# Substitutions in a minibinder against TsaE

TsaE is a bacterial protein that helps make the tRNA modification threonylcarbamoyladenosine. The site considered here comprises its N-terminal strand, neighboring strands from near the C-terminus, and the flanking loops and helices.

Target sequence: MLHTQFLANESETLALGTSWASSLHAPLVVYLQGDLGAGKTTFTRGLLRGMGHDGAVKSPTYAIVESYPLAQQTVHHFDLYRFATPDEWEDAGLDDLIANSICLIEWAEQGGDYVPAPDLLIQLTHQENGRLCTIKAVSAQGKEALQQWTN

The starting binder has 67 residues and three helices: QVVPPMTEADARPQVDEQFKRLTFDQKEQWLEALYNVLQEPAKTDPEARAMFNVVQRAMPELAAEAQ

All structures and binding outcomes here are computed, and none has been measured. Each round alters the binder and compares it with the parent, the best design so far.

## Round 1: Ala48 to Lys

Ala48, in helix 3, grazes target Leu2. Introducing lysine is predicted to impair binding. The variant has no reliable pose, but a positive charge may be unwelcome near target Lys136.

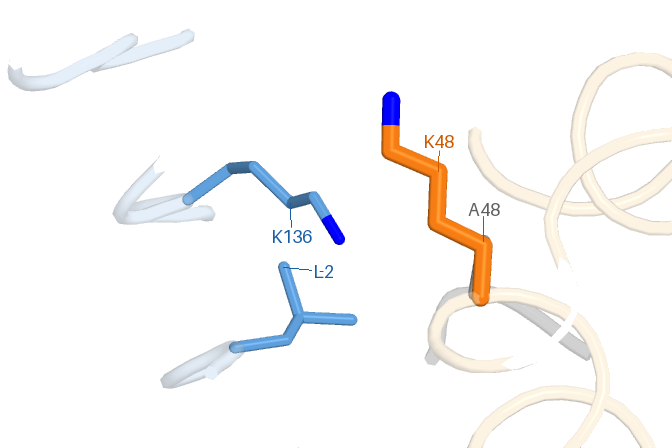
Ala48 to Lys on the parent's pose, with the old side chain gray, the new one orange, and target Leu2 and Lys136 blue. Each close-up shows one of several predicted models, with close polar atoms joined by dashes; the discussion ignores those that don't recur across predictions.

## Round 2: Met51 to Ser

Met51, also in helix 3, rests against target Leu2 and Thr4. Serine hurts modelled binding. It is probably too short and polar to cover this patch.

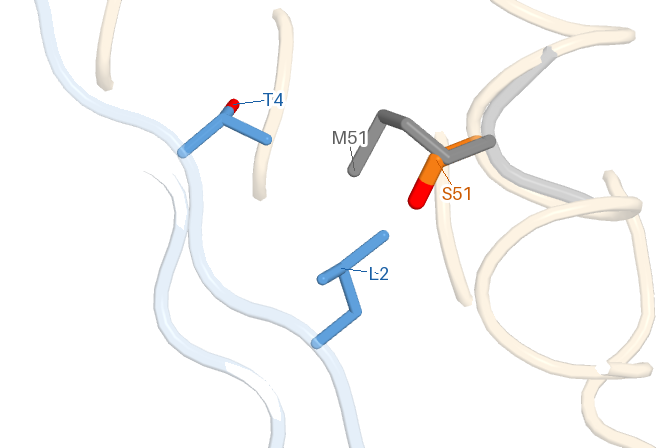
Met51 to Ser on the parent's pose, beside target Leu2 and Thr4.

## Round 3: Val3 to Thr and Glu47 to Arg

Val3, in the N-terminal loop, touches target Lys143. Glu47, in helix 3, contacts target Met1, hydrogen-bonds to its backbone and forms a salt bridge with target Lys136. Predicted binding is weaker than the parent's. Charge reversal beside Lys136 is a likely cause, though the threonine may contribute.

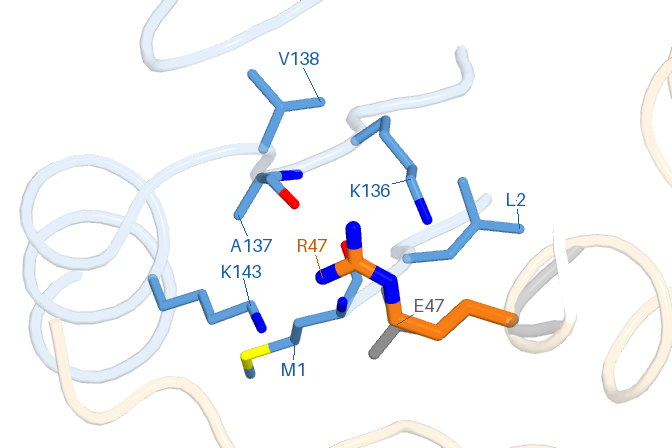
Glu47 to Arg on the parent's pose, near target Met1, Lys136 and Lys143.

## Round 4: Gln18 to Asn and Trp30 to Leu

Gln18, in helix 1, meets target Gln5, while Trp30, in helix 2, spans target Thr4, Gln5 and Phe6. Together, the substitutions impair computed binding. Both shorten side chains, so either could loosen contact with the strand.

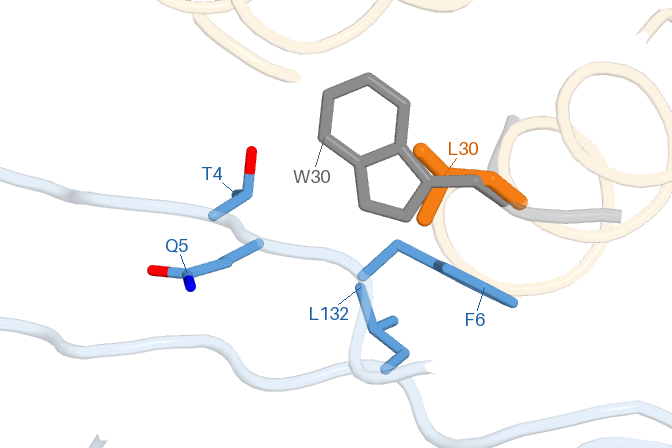
Trp30 to Leu on the parent's pose, facing target Thr4, Gln5, Phe6 and Leu132.

## Round 5: Leu22 to Tyr and Glu47 to Met

Leu22, in the loop after helix 1, lies against target Phe6, and Glu47 engages target Met1 and Lys136. This pair hurts predicted binding. Methionine cannot form the salt bridge, and tyrosine may crowd Phe6, but their effects are not separated.

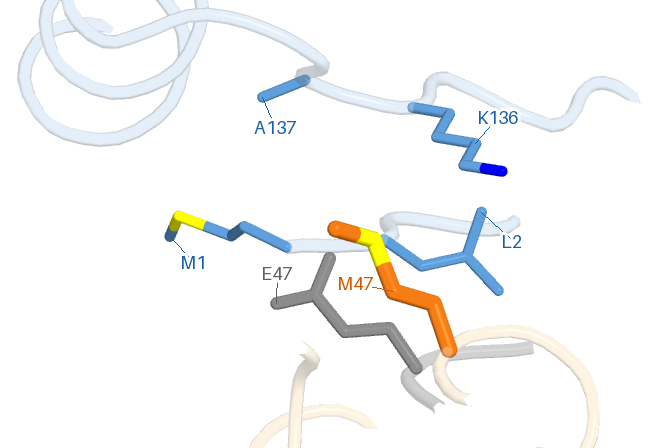
Glu47 to Met, near target Met1 and Lys136.

## Round 6: Asp45 to Asn

Asp45, in the loop before helix 3, also forms a salt bridge with target Lys136. The asparagine variant is expected to bind more weakly than the parent. Since asparagine is similar in size but neutral, the charge appears to matter.

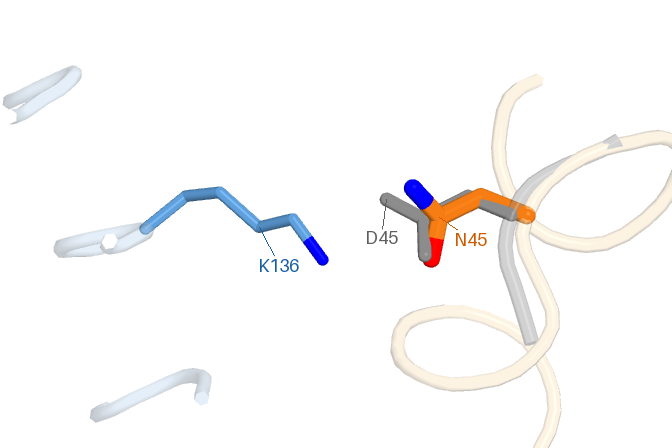
Asp45 to Asn on the parent's pose, beside target Lys136.

## Round 7: Glu47 to Ile

Glu47, the partner of target Met1 and Lys136, now changes alone. Isoleucine impairs predicted binding. Losing the carboxylate is a plausible reason, and one that also fits the arginine and methionine variants.

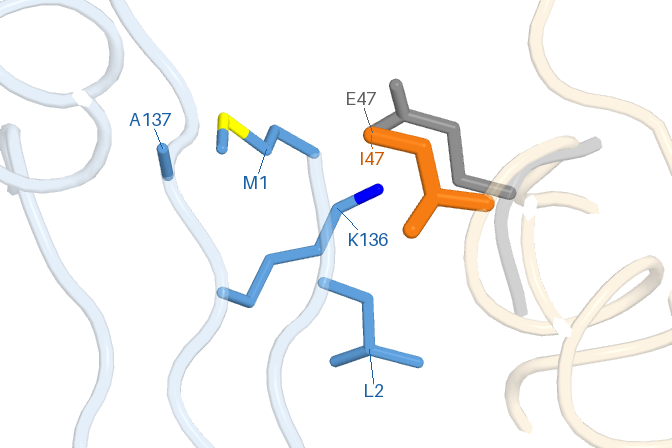
Glu47 to Ile on the parent's pose, near target Met1 and Lys136.

## Round 8: Gln14 to Asn and Leu34 to Glu

Gln14, in helix 1, hydrogen-bonds to the backbone of target Leu2 and Thr4. Leu34, in helix 2, contacts target Thr4 and Leu132. The combination hurts modelled binding. Asparagine may fall short of the backbone, or glutamate may put a charge in nonpolar surroundings.

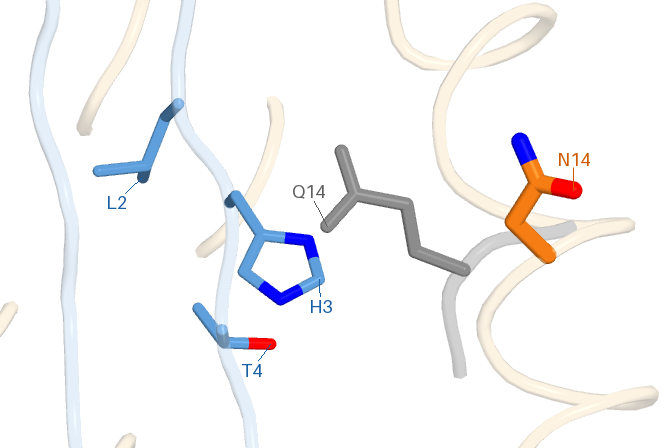
Gln14 to Asn on the parent's pose, alongside target Leu2, His3 and Thr4.

## Round 9: Ala33 to Ile and Glu47 to Trp

Ala33, in helix 2, sits against target Gln127 and Leu132, while Glu47 holds target Met1 and Lys136. Computed binding is weaker than the parent's. The missing carboxylate could explain this, as could added bulk at either position.

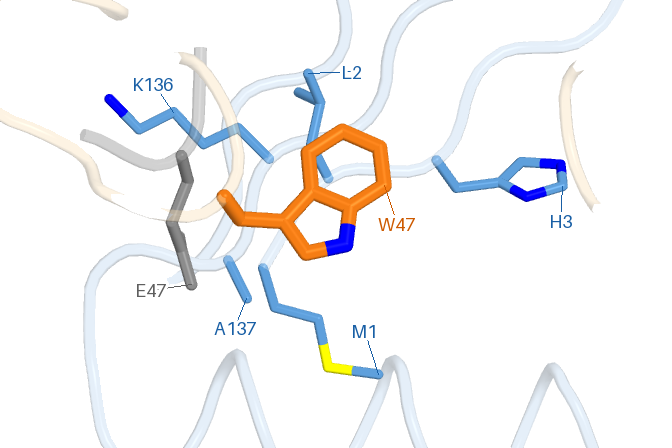
Glu47 to Trp, near target Met1, Leu2 and Lys136.

## Round 10: Met51 to Arg

Met51 covers target Leu2 and Thr4. Arginine here is predicted to impair binding. Taken with serine, this suggests that length is not enough and the side chain should be nonpolar.

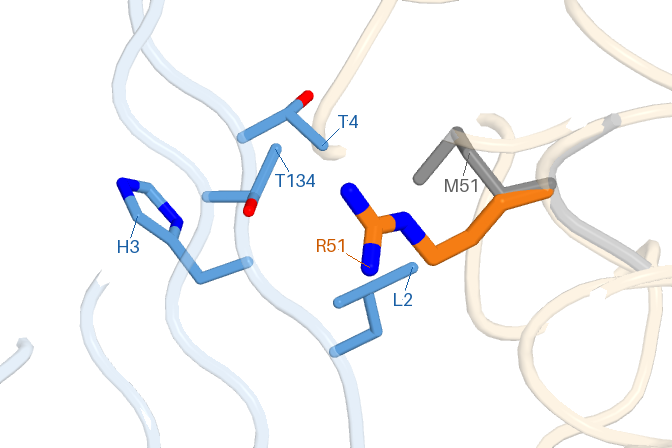
Met51 to Arg on the parent's pose, near target Leu2, Thr4 and Thr134.

## Round 11: Gln26 to Phe and Val37 to His

In helix 2, Gln26 touches target Phe6 and Val37 touches target Leu132. Replacing both hurts predicted binding. Either ring may fit poorly, but without a dependable pose the cause remains unclear.

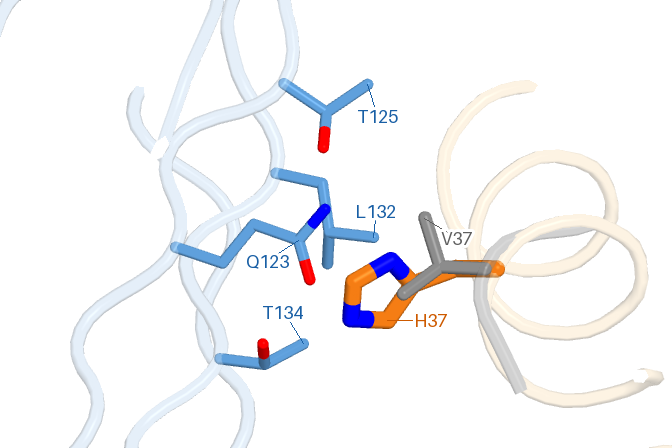
Val37 to His on the parent's pose, facing target Gln123, Thr125, Leu132 and Thr134.

## Round 12: Arg49 to Lys

Arg49, in helix 3, makes no lasting contact with the target. Modelled binding is about on par with the parent's. Lysine keeps the charge and likewise finds no partner, which probably explains the similarity. The starting design remains the parent.

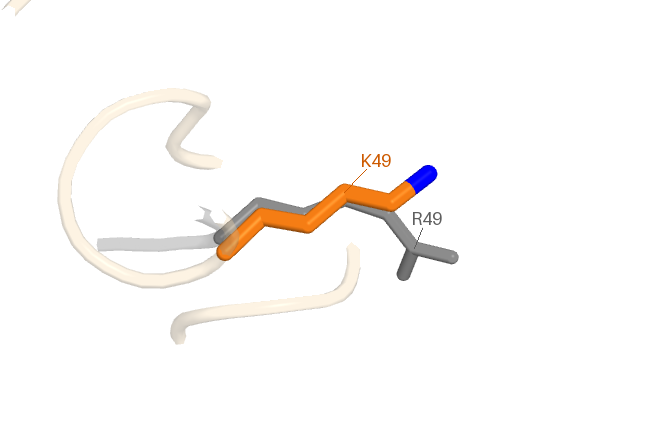
Arg49 to Lys, with no target residue close enough to draw.

## Round 13: Glu28 to Arg and Trp30 to Tyr

In helix 2, Glu28 has no consistent target partner, while Trp30 covers target Thr4, Gln5 and Phe6. These substitutions greatly improve predicted binding, and both are carried forward.

Tyr30 keeps the old contacts, reaches target Leu132 and hydrogen-bonds to Thr4. Its ring and hydroxyl seem well matched to this partly polar surface. Elsewhere, binder Gln18 gains a hydrogen bond to the backbone of target Phe6, while binder Gln29 meets Phe6 and bonds to the backbone of target Asn129. Arg28 makes no consistent contact in this model, but neither substitution is tested alone, so the gain belongs to the pair.

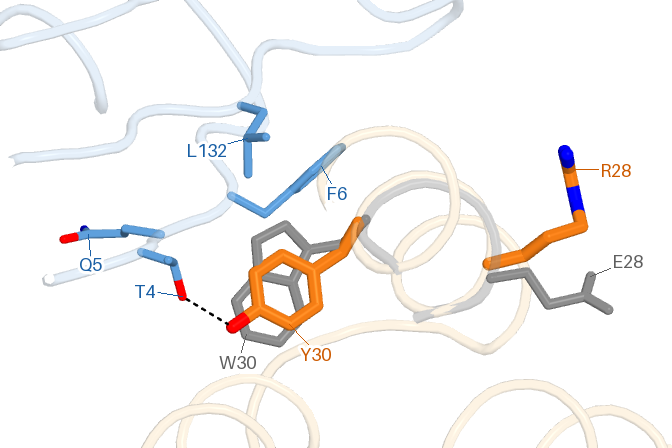
Trp30 to Tyr and Glu28 to Arg, with target Thr4, Gln5, Phe6 and Leu132.

## Round 14: Tyr30 to Ile and Met51 to Glu

Tyr30 bonds to target Thr4 and contacts Gln5, Phe6 and Leu132, while Met51 covers target Leu2 and Thr4. This pair severely hurts computed binding, and the parent stays. Isoleucine lacks the ring and hydroxyl, and glutamate brings charge toward Leu2, so both may contribute.

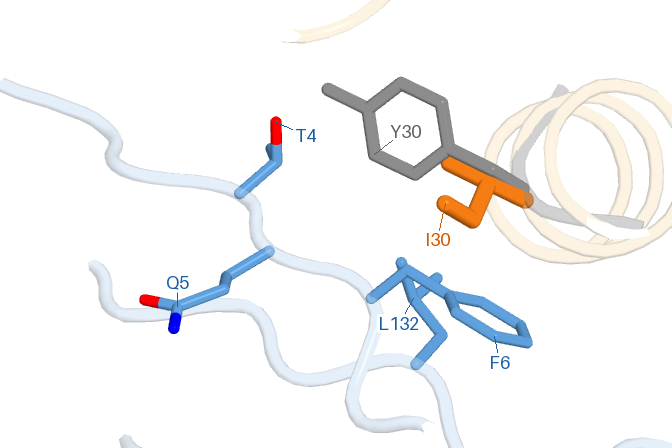
Tyr30 to Ile on the parent's pose, facing target Thr4, Gln5, Phe6 and Leu132.

## Round 15: Val3 to Tyr and Ala48 to Val

Val3 touches target Lys143, and Ala48 only brushes target Leu2. Predicted binding is stronger than the parent's, so both substitutions are kept.

Tyr3 extends across target Lys143, Glu144 and Gln147, and Val48 rests against target Lys136. Binder Leu38 gains contact with target Leu2, while Glu47 loses its packing against target Met1. Either larger side chain may help by covering more surface, and valine avoids the charge that lysine brings to position 48.

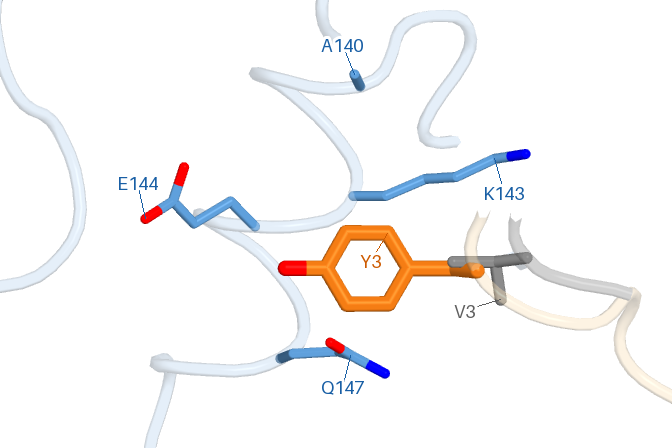
Val3 to Tyr, beside target Ala140, Lys143, Glu144 and Gln147.

## Round 16: Ala33 to Gly

Ala33 contacts target Gln127 and Leu132. Introducing glycine improves predicted binding, and the substitution is kept.

Gly33 only grazes those residues, and binder Val37 loses contact with Leu132, so the contacts do not explain the gain. Glycine usually destabilizes a helix, but removing the methyl group may let helix 2 settle more comfortably.

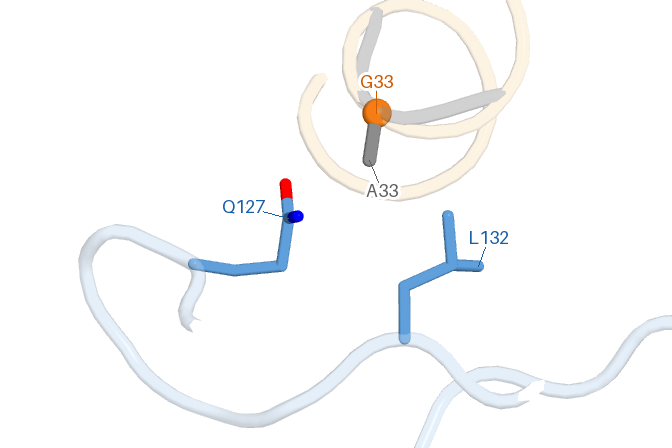
Ala33 to Gly, opposite target Gln127 and Leu132.

## The final design

The round 16 variant is the best overall, with far stronger predicted binding than the start. It carries Tyr3, Arg28, Tyr30, Gly33 and Val48.

Final sequence: QVYPPMTEADARPQVDEQFKRLTFDQKRQYLEGLYNVLQEPAKTDPEVRAMFNVVQRAMPELAAEAQ

Its interface is modelled with confidence. Here Arg28 forms a salt bridge with target Glu128, and Val37 rests against target Thr125.

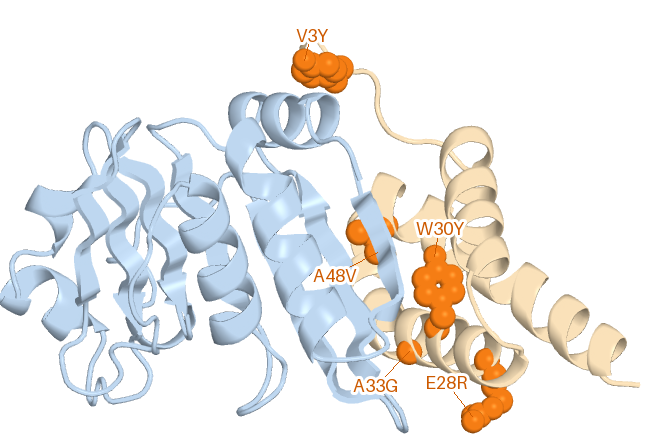
The final complex, with the target pale blue, the binder pale orange, and side chains that differ from the start as orange spheres.

## What TsaE wants from a binder

Along the target's N-terminal strand, the predictions favor long polar side chains that reach its backbone: binder Gln14, Gln18 and Arg21, the last also pairing with target Glu12. Binder Leu22, Leu34, Leu38 and Met51 supply nonpolar cover, while Tyr30 combines an aromatic ring with a hydrogen bond.

Around target Lys136, they favor acidic residues at binder positions 45 and 47, with a small nonpolar residue at 48. Facing target Gln127 through Leu132, the best model has glycine at 33, a hydrogen-bonding glutamine at 29 and a positive charge at 28. An aromatic residue at 3 extends the interface onto the target's C-terminal helix.

The predictions argue against removing either acid, placing lysine at 48, or making position 51 polar or charged. Aliphatic residues at 30 also appear unfavorable, although that evidence comes only from paired substitutions.